Scientist: What is the starting design, and how does it sit?

Colleague: It is a nanobody against endoribonuclease L-PSP from Geoglobus acetivorans. Every structure and binding outcome here is a computer prediction, with no laboratory measurement behind it.

Scientist: Here is the target: MKRINSEDVPKAGPYSHAVEAGKLIFLSGQIPPDDVKNAEFEEKVEKTLKNVGKILASAGADFSQVVKVTVYLRDVSKFGRFNEIYRQYFPHEPARSVVEVSALPKDAELMIEVIALKED

And the starting nanobody: QVQLVESGGGLVQAEGSLRLSCLVSGDISSKYILGWYRQAPGKQREFVARIIANGDTAYADSVRGRFTISKDNSKKTLYLQMGSLQPEDTAVYYCRLVTKDRYWGQGTQVTVSS

Backbone model:
């Protein structure tokens, strides 16, 4: 089991950004960074995905190696707006779950977690 | 059918520079990921850099600050500008395109001598 942390993504708690176990890479859930807390929903989604991308790169992977995405939304009525950004990062259409939740850490509007394969 | 053809590989001295090109031919989706991977002798193929259709880029830790990925949409060409090359960068470099399908080029050899 290998722990992976990106120097470019904030880490505020007792977790790794990602853990590699065999061929699978498990990323910790990412929420919008503090610098977009007052931005439009779309910018929050984009900045969250960019941080996911930085963690993947530190694990030696990219978005194309993602096989499962789990999306937590505070307001599921924003699902269509979420998809407009999401589709740019996942042209290979990995498995996905989207759920509405009553709360997220730091009062975040969304959280995204992914599972990726180490190699093709 | 989509085809990827790499070029620009060769022999270069340590600390030198090289630019790889990958010509993308065929009809492709407007949503895609283009990237570079490399494989050194006796090692597994590893991620180097990628660029998404919207321009977002990312790099492996081992090449960040030295390599730059870019694309020219009008020429349907992906580039990798490699600077400050070291012997450990010696590998076959592969272009990869991901849409709903995954495509690989044939590879181009980069050899960095000391």
């Amino acid at each position: 089991m290998k722990r992976i942390n990106s120097e470019d993504v904030p880490k505020a708690g007792p977790y790794s950004h990602a853990v590699e176990a065999g061929k699978l890479i498990f990323l910790s859930g990412q929420i919008p960074p503090d610098d977009v807390k007052n931005a439009e929903f779309e910018e929050k989604v984009e900045k969250t995905l960019k941080n996911v991308g930085k963690i993947l790169a530190s694990a030696g992977a990219d978005f194309s190696q993602v096989v499962k995405v789990t999306v937590y939304l505070r307001d599921v009525s924003k699902f269509g707006r979420f998809n407009e950004i999401y589709r740019q990062y996942f042209p290979h259409e990995p498995a996905r779950s989207v759920v509405e939740v009553s709360a997220l850490p730091k009062d975040a509007e969304l959280m995204i977690e992914v599972i990726a394969l180490k190699e093709d | 059918q989509v085809q990827l053809v790499e070029s620009g590989g060769g022999l270069v001295q340590a600390e030198g520079s090289l630019r790889l090109s990958c010509l993308v031919s065929g009809d492709i989706s407007s949503k895609y990921i283009l990237g570079w991977y490399r494989q050194a002798p006796g090692k597994q193929r590893e991620f180097v850099a990628r660029i998404i259709a919207n321009g977002d880029t990312a790099y492996a830790d081992s090449v960040r600050g030295r390599f730059t990925i870019s694309k020219d949409n009008s020429k349907k060409t992906l580039y990798l500008q490699m600077g400050s090359l070291q012997p450990e960068d010696t590998a076959v470099y592969y272009c990869r395109l991901v849409t709903k399908d995954r495509y690989w080029g044939q590879g181009t050899q980069v050899t960095v001598s000391s």

Colleague: Numbering is sequential along each chain. The nanobody's framework contributes directly: Phe47 rests on target Ala57 and Gly60 through Asp62, while Tyr37 hydrogen-bonds to target Asp62 and Gln65. CDR1 and CDR2 cover the target's Phe63 and the stretch from Arg87 to Pro91. CDR3 reaches target Ser64 and Glu93.

Scientist: With that as the baseline, what does the nanobody mutant Asn54Ser/Val98Thr do?

Colleague: Asn54 in CDR2 hydrogen-bonds to target Gln88, and Val98 in CDR3 lies against target Ser64. The pair is predicted to be tolerated, with no real gain, so the baseline stays. Serine keeps the hydrogen bond, and threonine, shaped much like valine, keeps Ser64 while adding target His92.

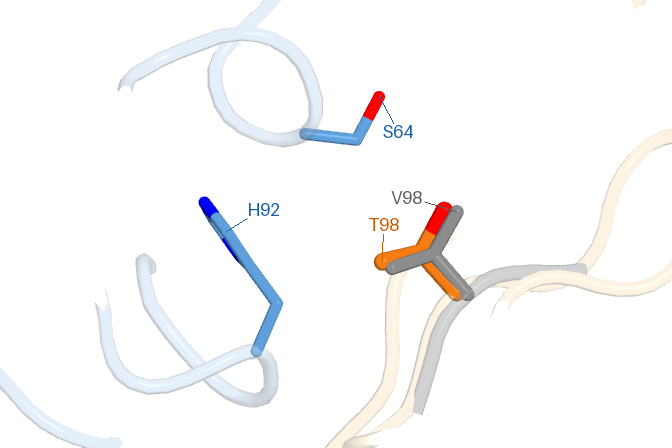
Val98Thr beside target Ser64 and His92, with the old side chain gray, the new one orange and target residues blue. Throughout, dashed lines are the polar contacts of just the one model drawn; the description keeps to bonds found in a majority of the models.

Scientist: What about Lys31Pro/Asp56Lys/Arg102His?

Colleague: Lys31 in CDR1 touches target Arg87, Asp56 in CDR2 meets target Lys50 and Tyr89, and Arg102 in CDR3 hydrogen-bonds to the target's Ser64 backbone. This mutant scores above the baseline and replaces it. Pro31 contacts target Arg87 and Pro91, Lys56 grazes Glu46 and Tyr89, and His102 rests on His92. Proline may stiffen CDR1 and removes a positive charge beside Arg87, but the three contributions cannot be separated.

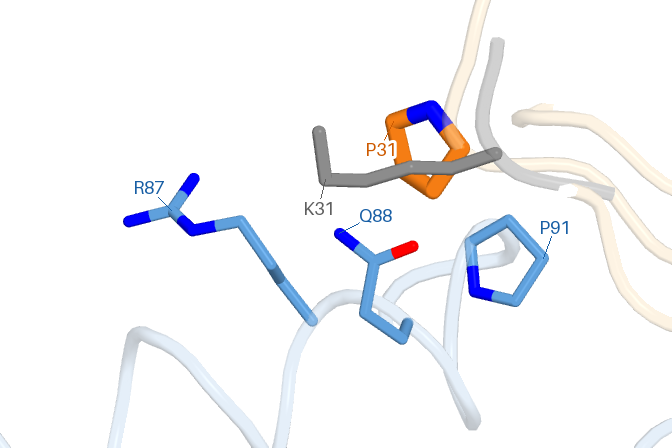
Lys31Pro with target Arg87, Gln88 and Pro91.

Scientist: How does Pro31Arg/Ile33Phe compare?

Colleague: Both CDR1 residues sit against target Pro91, and Pro31 also meets Arg87. The combination is predicted to be very damaging, leaving no reliable binding pose. Arginine could repel target Arg87, or phenylalanine could crowd the site.

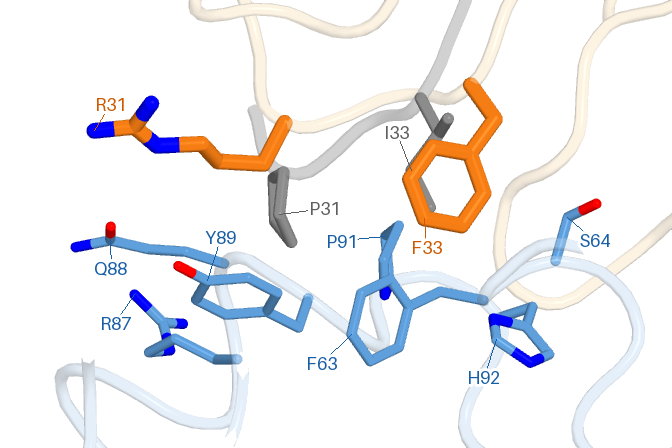
Pro31Arg/Ile33Phe near target Phe63, Arg87 and Pro91.

Scientist: And Ala58Leu/Arg96Ala?

Colleague: Ala58 in CDR2 brushes target Asp62, while Arg96 in CDR3 forms a salt bridge with target Glu119. This one scores far below the baseline. Leu58 reaches target Gly53 and Phe63, but Ala96 has no lasting contact, and the nanobody's Tyr37 switches partners. Losing the charge pair may outweigh the new packing, or leucine may itself be too bulky.

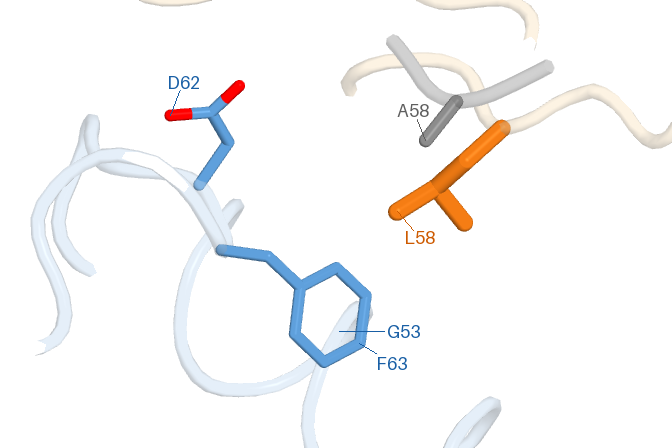
Ala58Leu with target Gly53, Asp62 and Phe63.

Scientist: What happens with Ile52Leu?

Colleague: Ile52 in CDR2 lies against target Gln88 and Tyr89. The mutation is predicted to be helpful and joins the baseline. Leucine packs against Tyr89 with no added partner, so the contacts don't explain the gain. Moving the branch farther from the backbone may suit the aromatic ring.

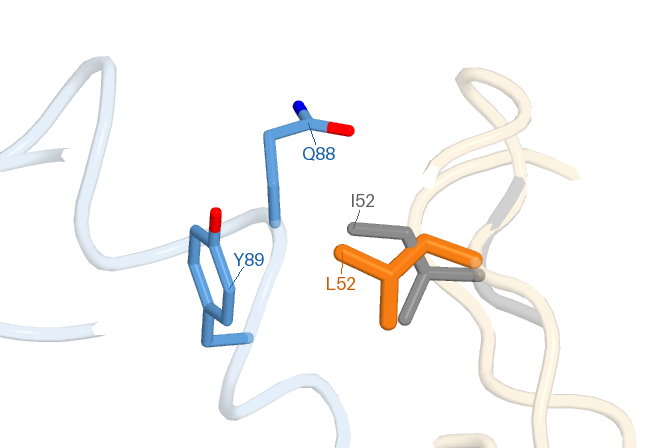
Ile52Leu beside target Gln88 and Tyr89.

Scientist: What does Tyr32Thr do?

Colleague: Tyr32 in CDR1 only skims target Gln88 and Pro91. Replacing it is predicted to be very harmful. Threonine still skims Pro91, and so small a contact change hardly accounts for the drop. The tyrosine may support the loop's shape.

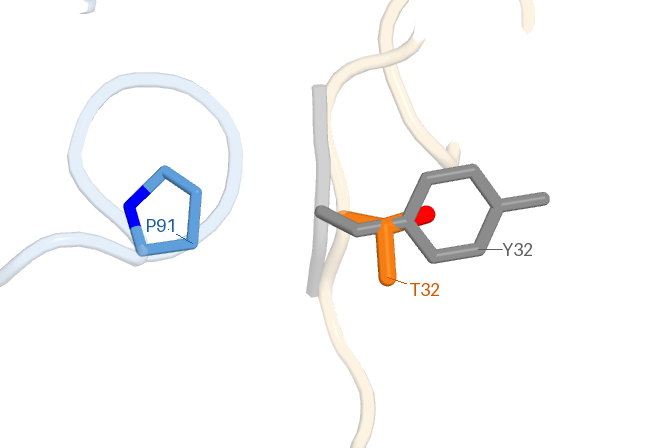
Tyr32Thr near target Pro91.

Scientist: How about Arg50Lys?

Colleague: Arg50 in CDR2 presses against target Asp62 and forms a salt bridge with it. The lysine mutant scores far below the baseline, with no dependable pose. Charge alone seems insufficient: arginine's flat guanidinium group offers hydrogen bonds and packing that lysine cannot reproduce.

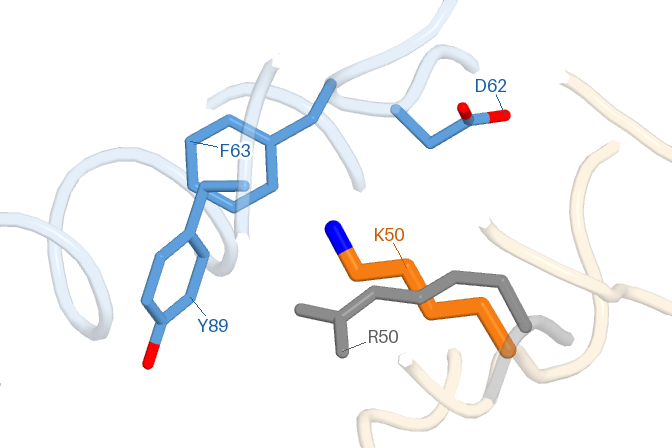
Arg50Lys with target Asp62, Phe63 and Tyr89.

Scientist: And Val98Pro?

Colleague: Val98 now touches target Ser64 and His92. Proline here is predicted to be severely damaging, and the complex becomes uncertain. Threonine was tolerated in an earlier pair, so the likely trouble is proline's restricted backbone and missing amide hydrogen, which could distort CDR3.

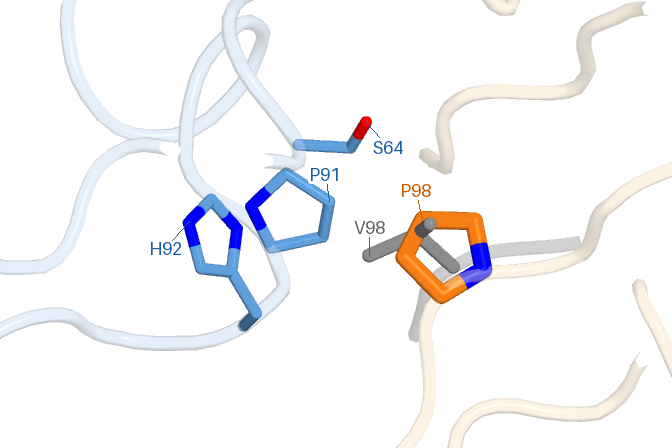
Val98Pro overlaid on the baseline pose, near target Ser64, Pro91 and His92.

Scientist: What about Pro31Lys/Arg96Thr/Thr99Ile?

Colleague: Pro31 contacts target Arg87, Gln88 and Pro91. Arg96 bonds to target Ser64 and Glu119, and Thr99 in CDR3 shares a backbone hydrogen bond with target His92. The mutant falls far below the baseline and has no trustworthy pose. Position 96 again loses its charge, a plausible cause, though two other mutations accompany it.

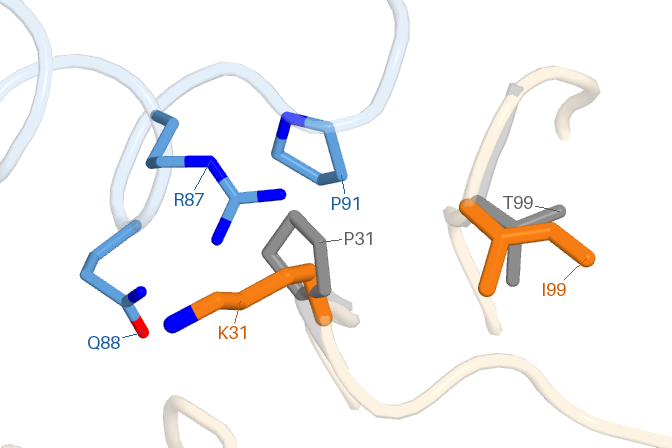
Pro31Lys and Thr99Ile overlaid on the baseline pose, with target Arg87, Gln88 and Pro91.

Scientist: How does Pro31Ile/Tyr32Val fare?

Colleague: These neighbors both face target Gln88 and Pro91, the proline more closely. Changing them together is predicted to be very harmful, and no convincing pose emerges. Losing the tyrosine might be enough, given the threonine result.

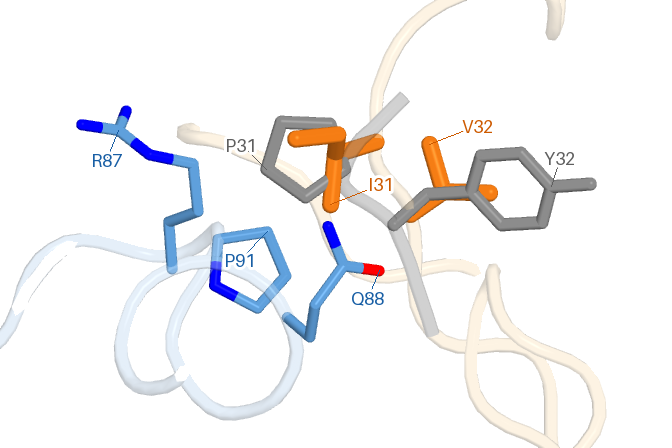
Pro31Ile/Tyr32Val near target Arg87, Gln88 and Pro91.

Scientist: What about Tyr32Leu alone?

Colleague: Leucine puts a sizable hydrophobic group where tyrosine grazes target Gln88 and Pro91. It scores far below the baseline, without a reliable pose. Hydrophobicity evidently isn't enough, which suggests that CDR1 depends on the aromatic ring or its hydroxyl.

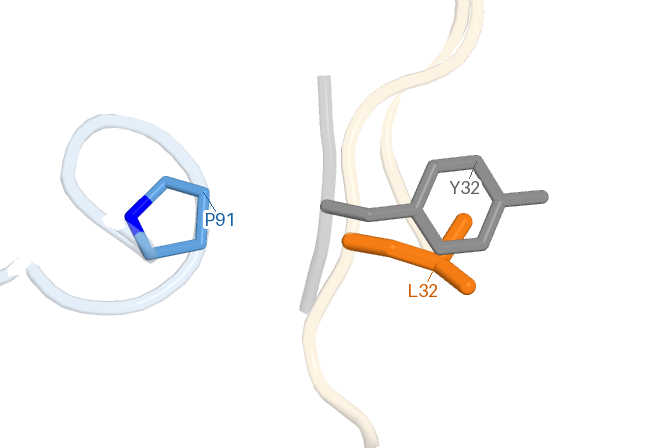
Tyr32Leu near target Pro91.

Scientist: And Lys100Phe?

Colleague: Lys100 in CDR3 lies along target Glu93 and forms a salt bridge with it. The swap is predicted to be very damaging, leaving the binding mode unresolved. Phenylalanine cannot pair with a carboxylate, so CDR3 probably loses an anchor.

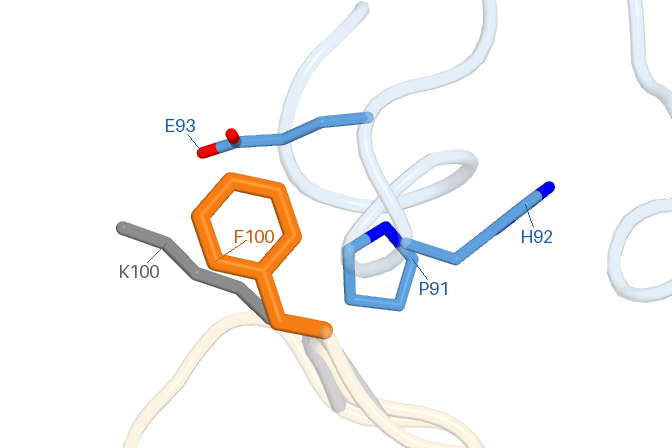
Lys100Phe overlaid on the baseline pose, with target Pro91, His92 and Glu93.

Scientist: What does Ala58Gly/Arg96Lys do?

Colleague: Ala58 has just its light contact with target Asp62, while Arg96 bonds to target Ser64 and Glu119. The pair is predicted to be advantageous and becomes the baseline. Gly58 makes no persistent contact. Lys96 keeps the Ser64 hydrogen bond and pairs with target Asp120, while framework Gln44 gains a hydrogen bond to target Glu119. That arrangement may serve the target's acidic tail better, although glycine could also contribute.

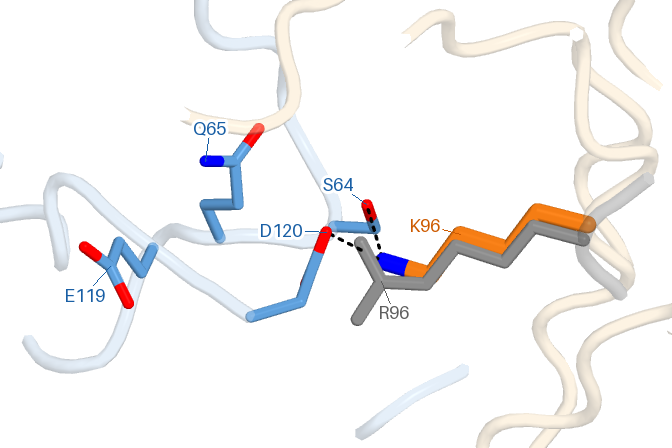
Arg96Lys with target Ser64, Gln65, Glu119 and Asp120.

Scientist: How about Tyr32Arg/Ile33Gly/Tyr59Val?

Colleague: Tyr32 skims target Gln88 and Pro91, Ile33 rests on Pro91, and Tyr59 in CDR2 brushes target Ala57. This mutant scores far below the baseline, with no credible pose. It removes both the sensitive Tyr32 and the side chain covering Pro91, but blame cannot be assigned to one mutation.

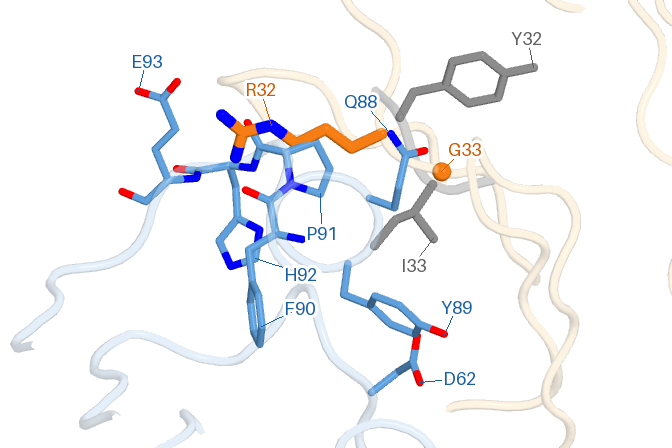
Tyr32Arg and Ile33Gly overlaid on the baseline pose, near target Gln88, Tyr89 and Pro91.

Scientist: And Ile33Val/Leu52Phe/Thr99Asn?

Colleague: Ile33 touches target Pro91, Leu52 meets target Gln88 and Tyr89, and Thr99 bonds to the target's His92 backbone. Together the mutations are predicted to be very harmful. Yet those contacts all survive, and Phe52 adds target Phe63. Elsewhere, Pro31 loses target Gln88 and Gln44 shifts its bond to the target's Glu119 backbone. The larger ring may displace the nanobody, but the contacts give no clear explanation.

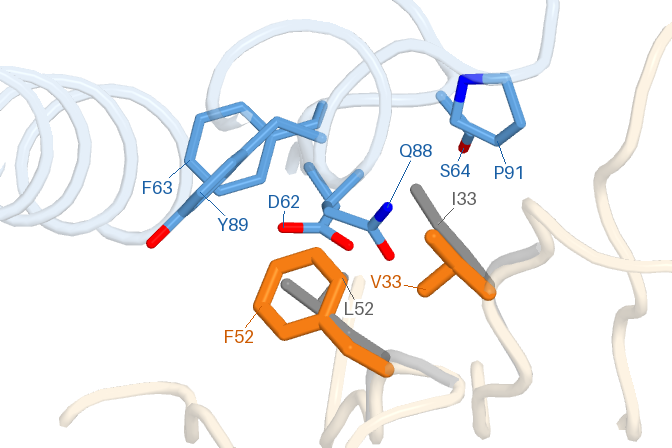
Ile33Val and Leu52Phe near target Phe63, Gln88, Tyr89 and Pro91.

Scientist: What happens with Pro31Ala/Asn54Gln?

Colleague: Pro31 sits against target Arg87, Gln88 and Pro91, and Asn54 now only grazes Gln88. The result scores far below the baseline. Ala31 has no stable contact, Gln54 still grazes Gln88, and framework Phe47 loses target Ala57. Losing proline's packing and rigidity is a likely cause, though it isn't isolated.

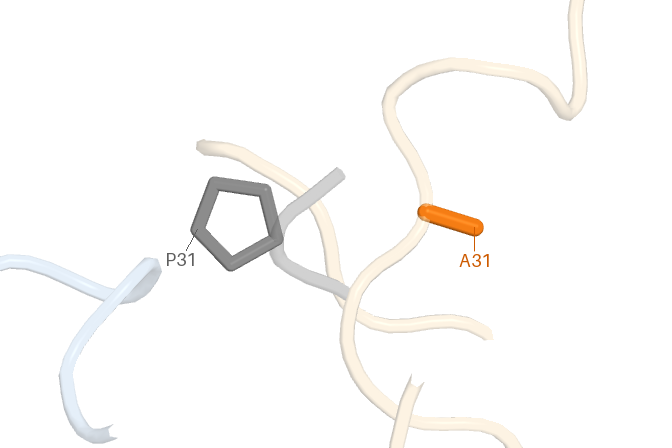
Pro31Ala, with the earlier nanobody overlaid on the new pose and no target residue close enough to draw.

Scientist: What about Ile28Val?

Colleague: Ile28 in CDR1 has no consistent contact with the target. The mutation is predicted to be harmless, scoring about level, so the baseline is unchanged. Valine makes no steady contact either, which probably explains the indifference.

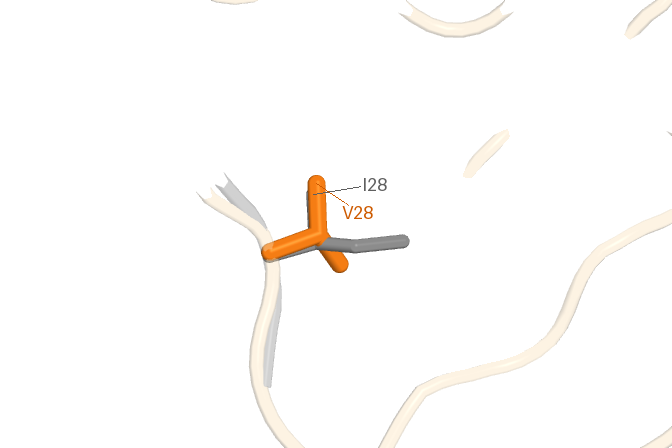
Ile28Val, with no target residue close enough to draw.

Scientist: Which design is best overall?

Colleague: The one carrying Lys31Pro/Ile52Leu/Asp56Lys/Ala58Gly/Arg96Lys/Arg102His. It scores far above the start, and its modelled interface is confident.

Its sequence is: QVQLVESGGGLVQAEGSLRLSCLVSGDISSPYILGWYRQAPGKQREFVARILANGKTGYADSVRGRFTISKDNSKKTLYLQMGSLQPEDTAVYYCKLVTKDHYWGQGTQVTVSS

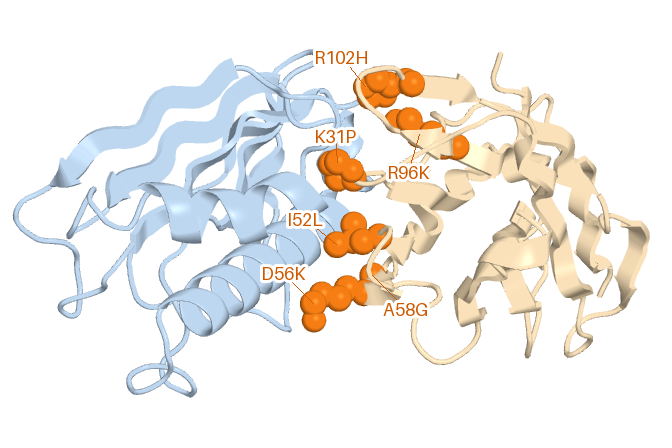
The whole final complex, with the target pale blue, the nanobody pale orange and side chains that differ from the start as orange spheres.

Scientist: So what does this target want from a binder?

Colleague: The predictions favor positive side chains facing its acidic residues: Arg50 at target Asp62, Lys100 at target Glu93, and Lys96 at target Ser64 and Asp120. Shape matters too, since lysine cannot stand in for Arg50.

Along the target's Arg87 to Pro91 stretch, they favor moderately sized nonpolar residues, namely Pro31, Ile33 and Leu52, with Tyr32 retained despite its slight contact. Val98 and the Thr99 backbone hold CDR3 against target His92. The framework adds aromatic packing through Phe47, hydrogen bonds through Tyr37 and Gln44, and a salt bridge from Arg64 to target Asp8, though none of these was varied.

The clearest things to avoid are replacing Tyr32 or Arg50, putting proline at 98 and removing the charge at 100. Losing Pro31, neutralizing 96 and adding bulk at 33, 52 or 58 also look unfavorable, but that evidence comes only from combined mutations.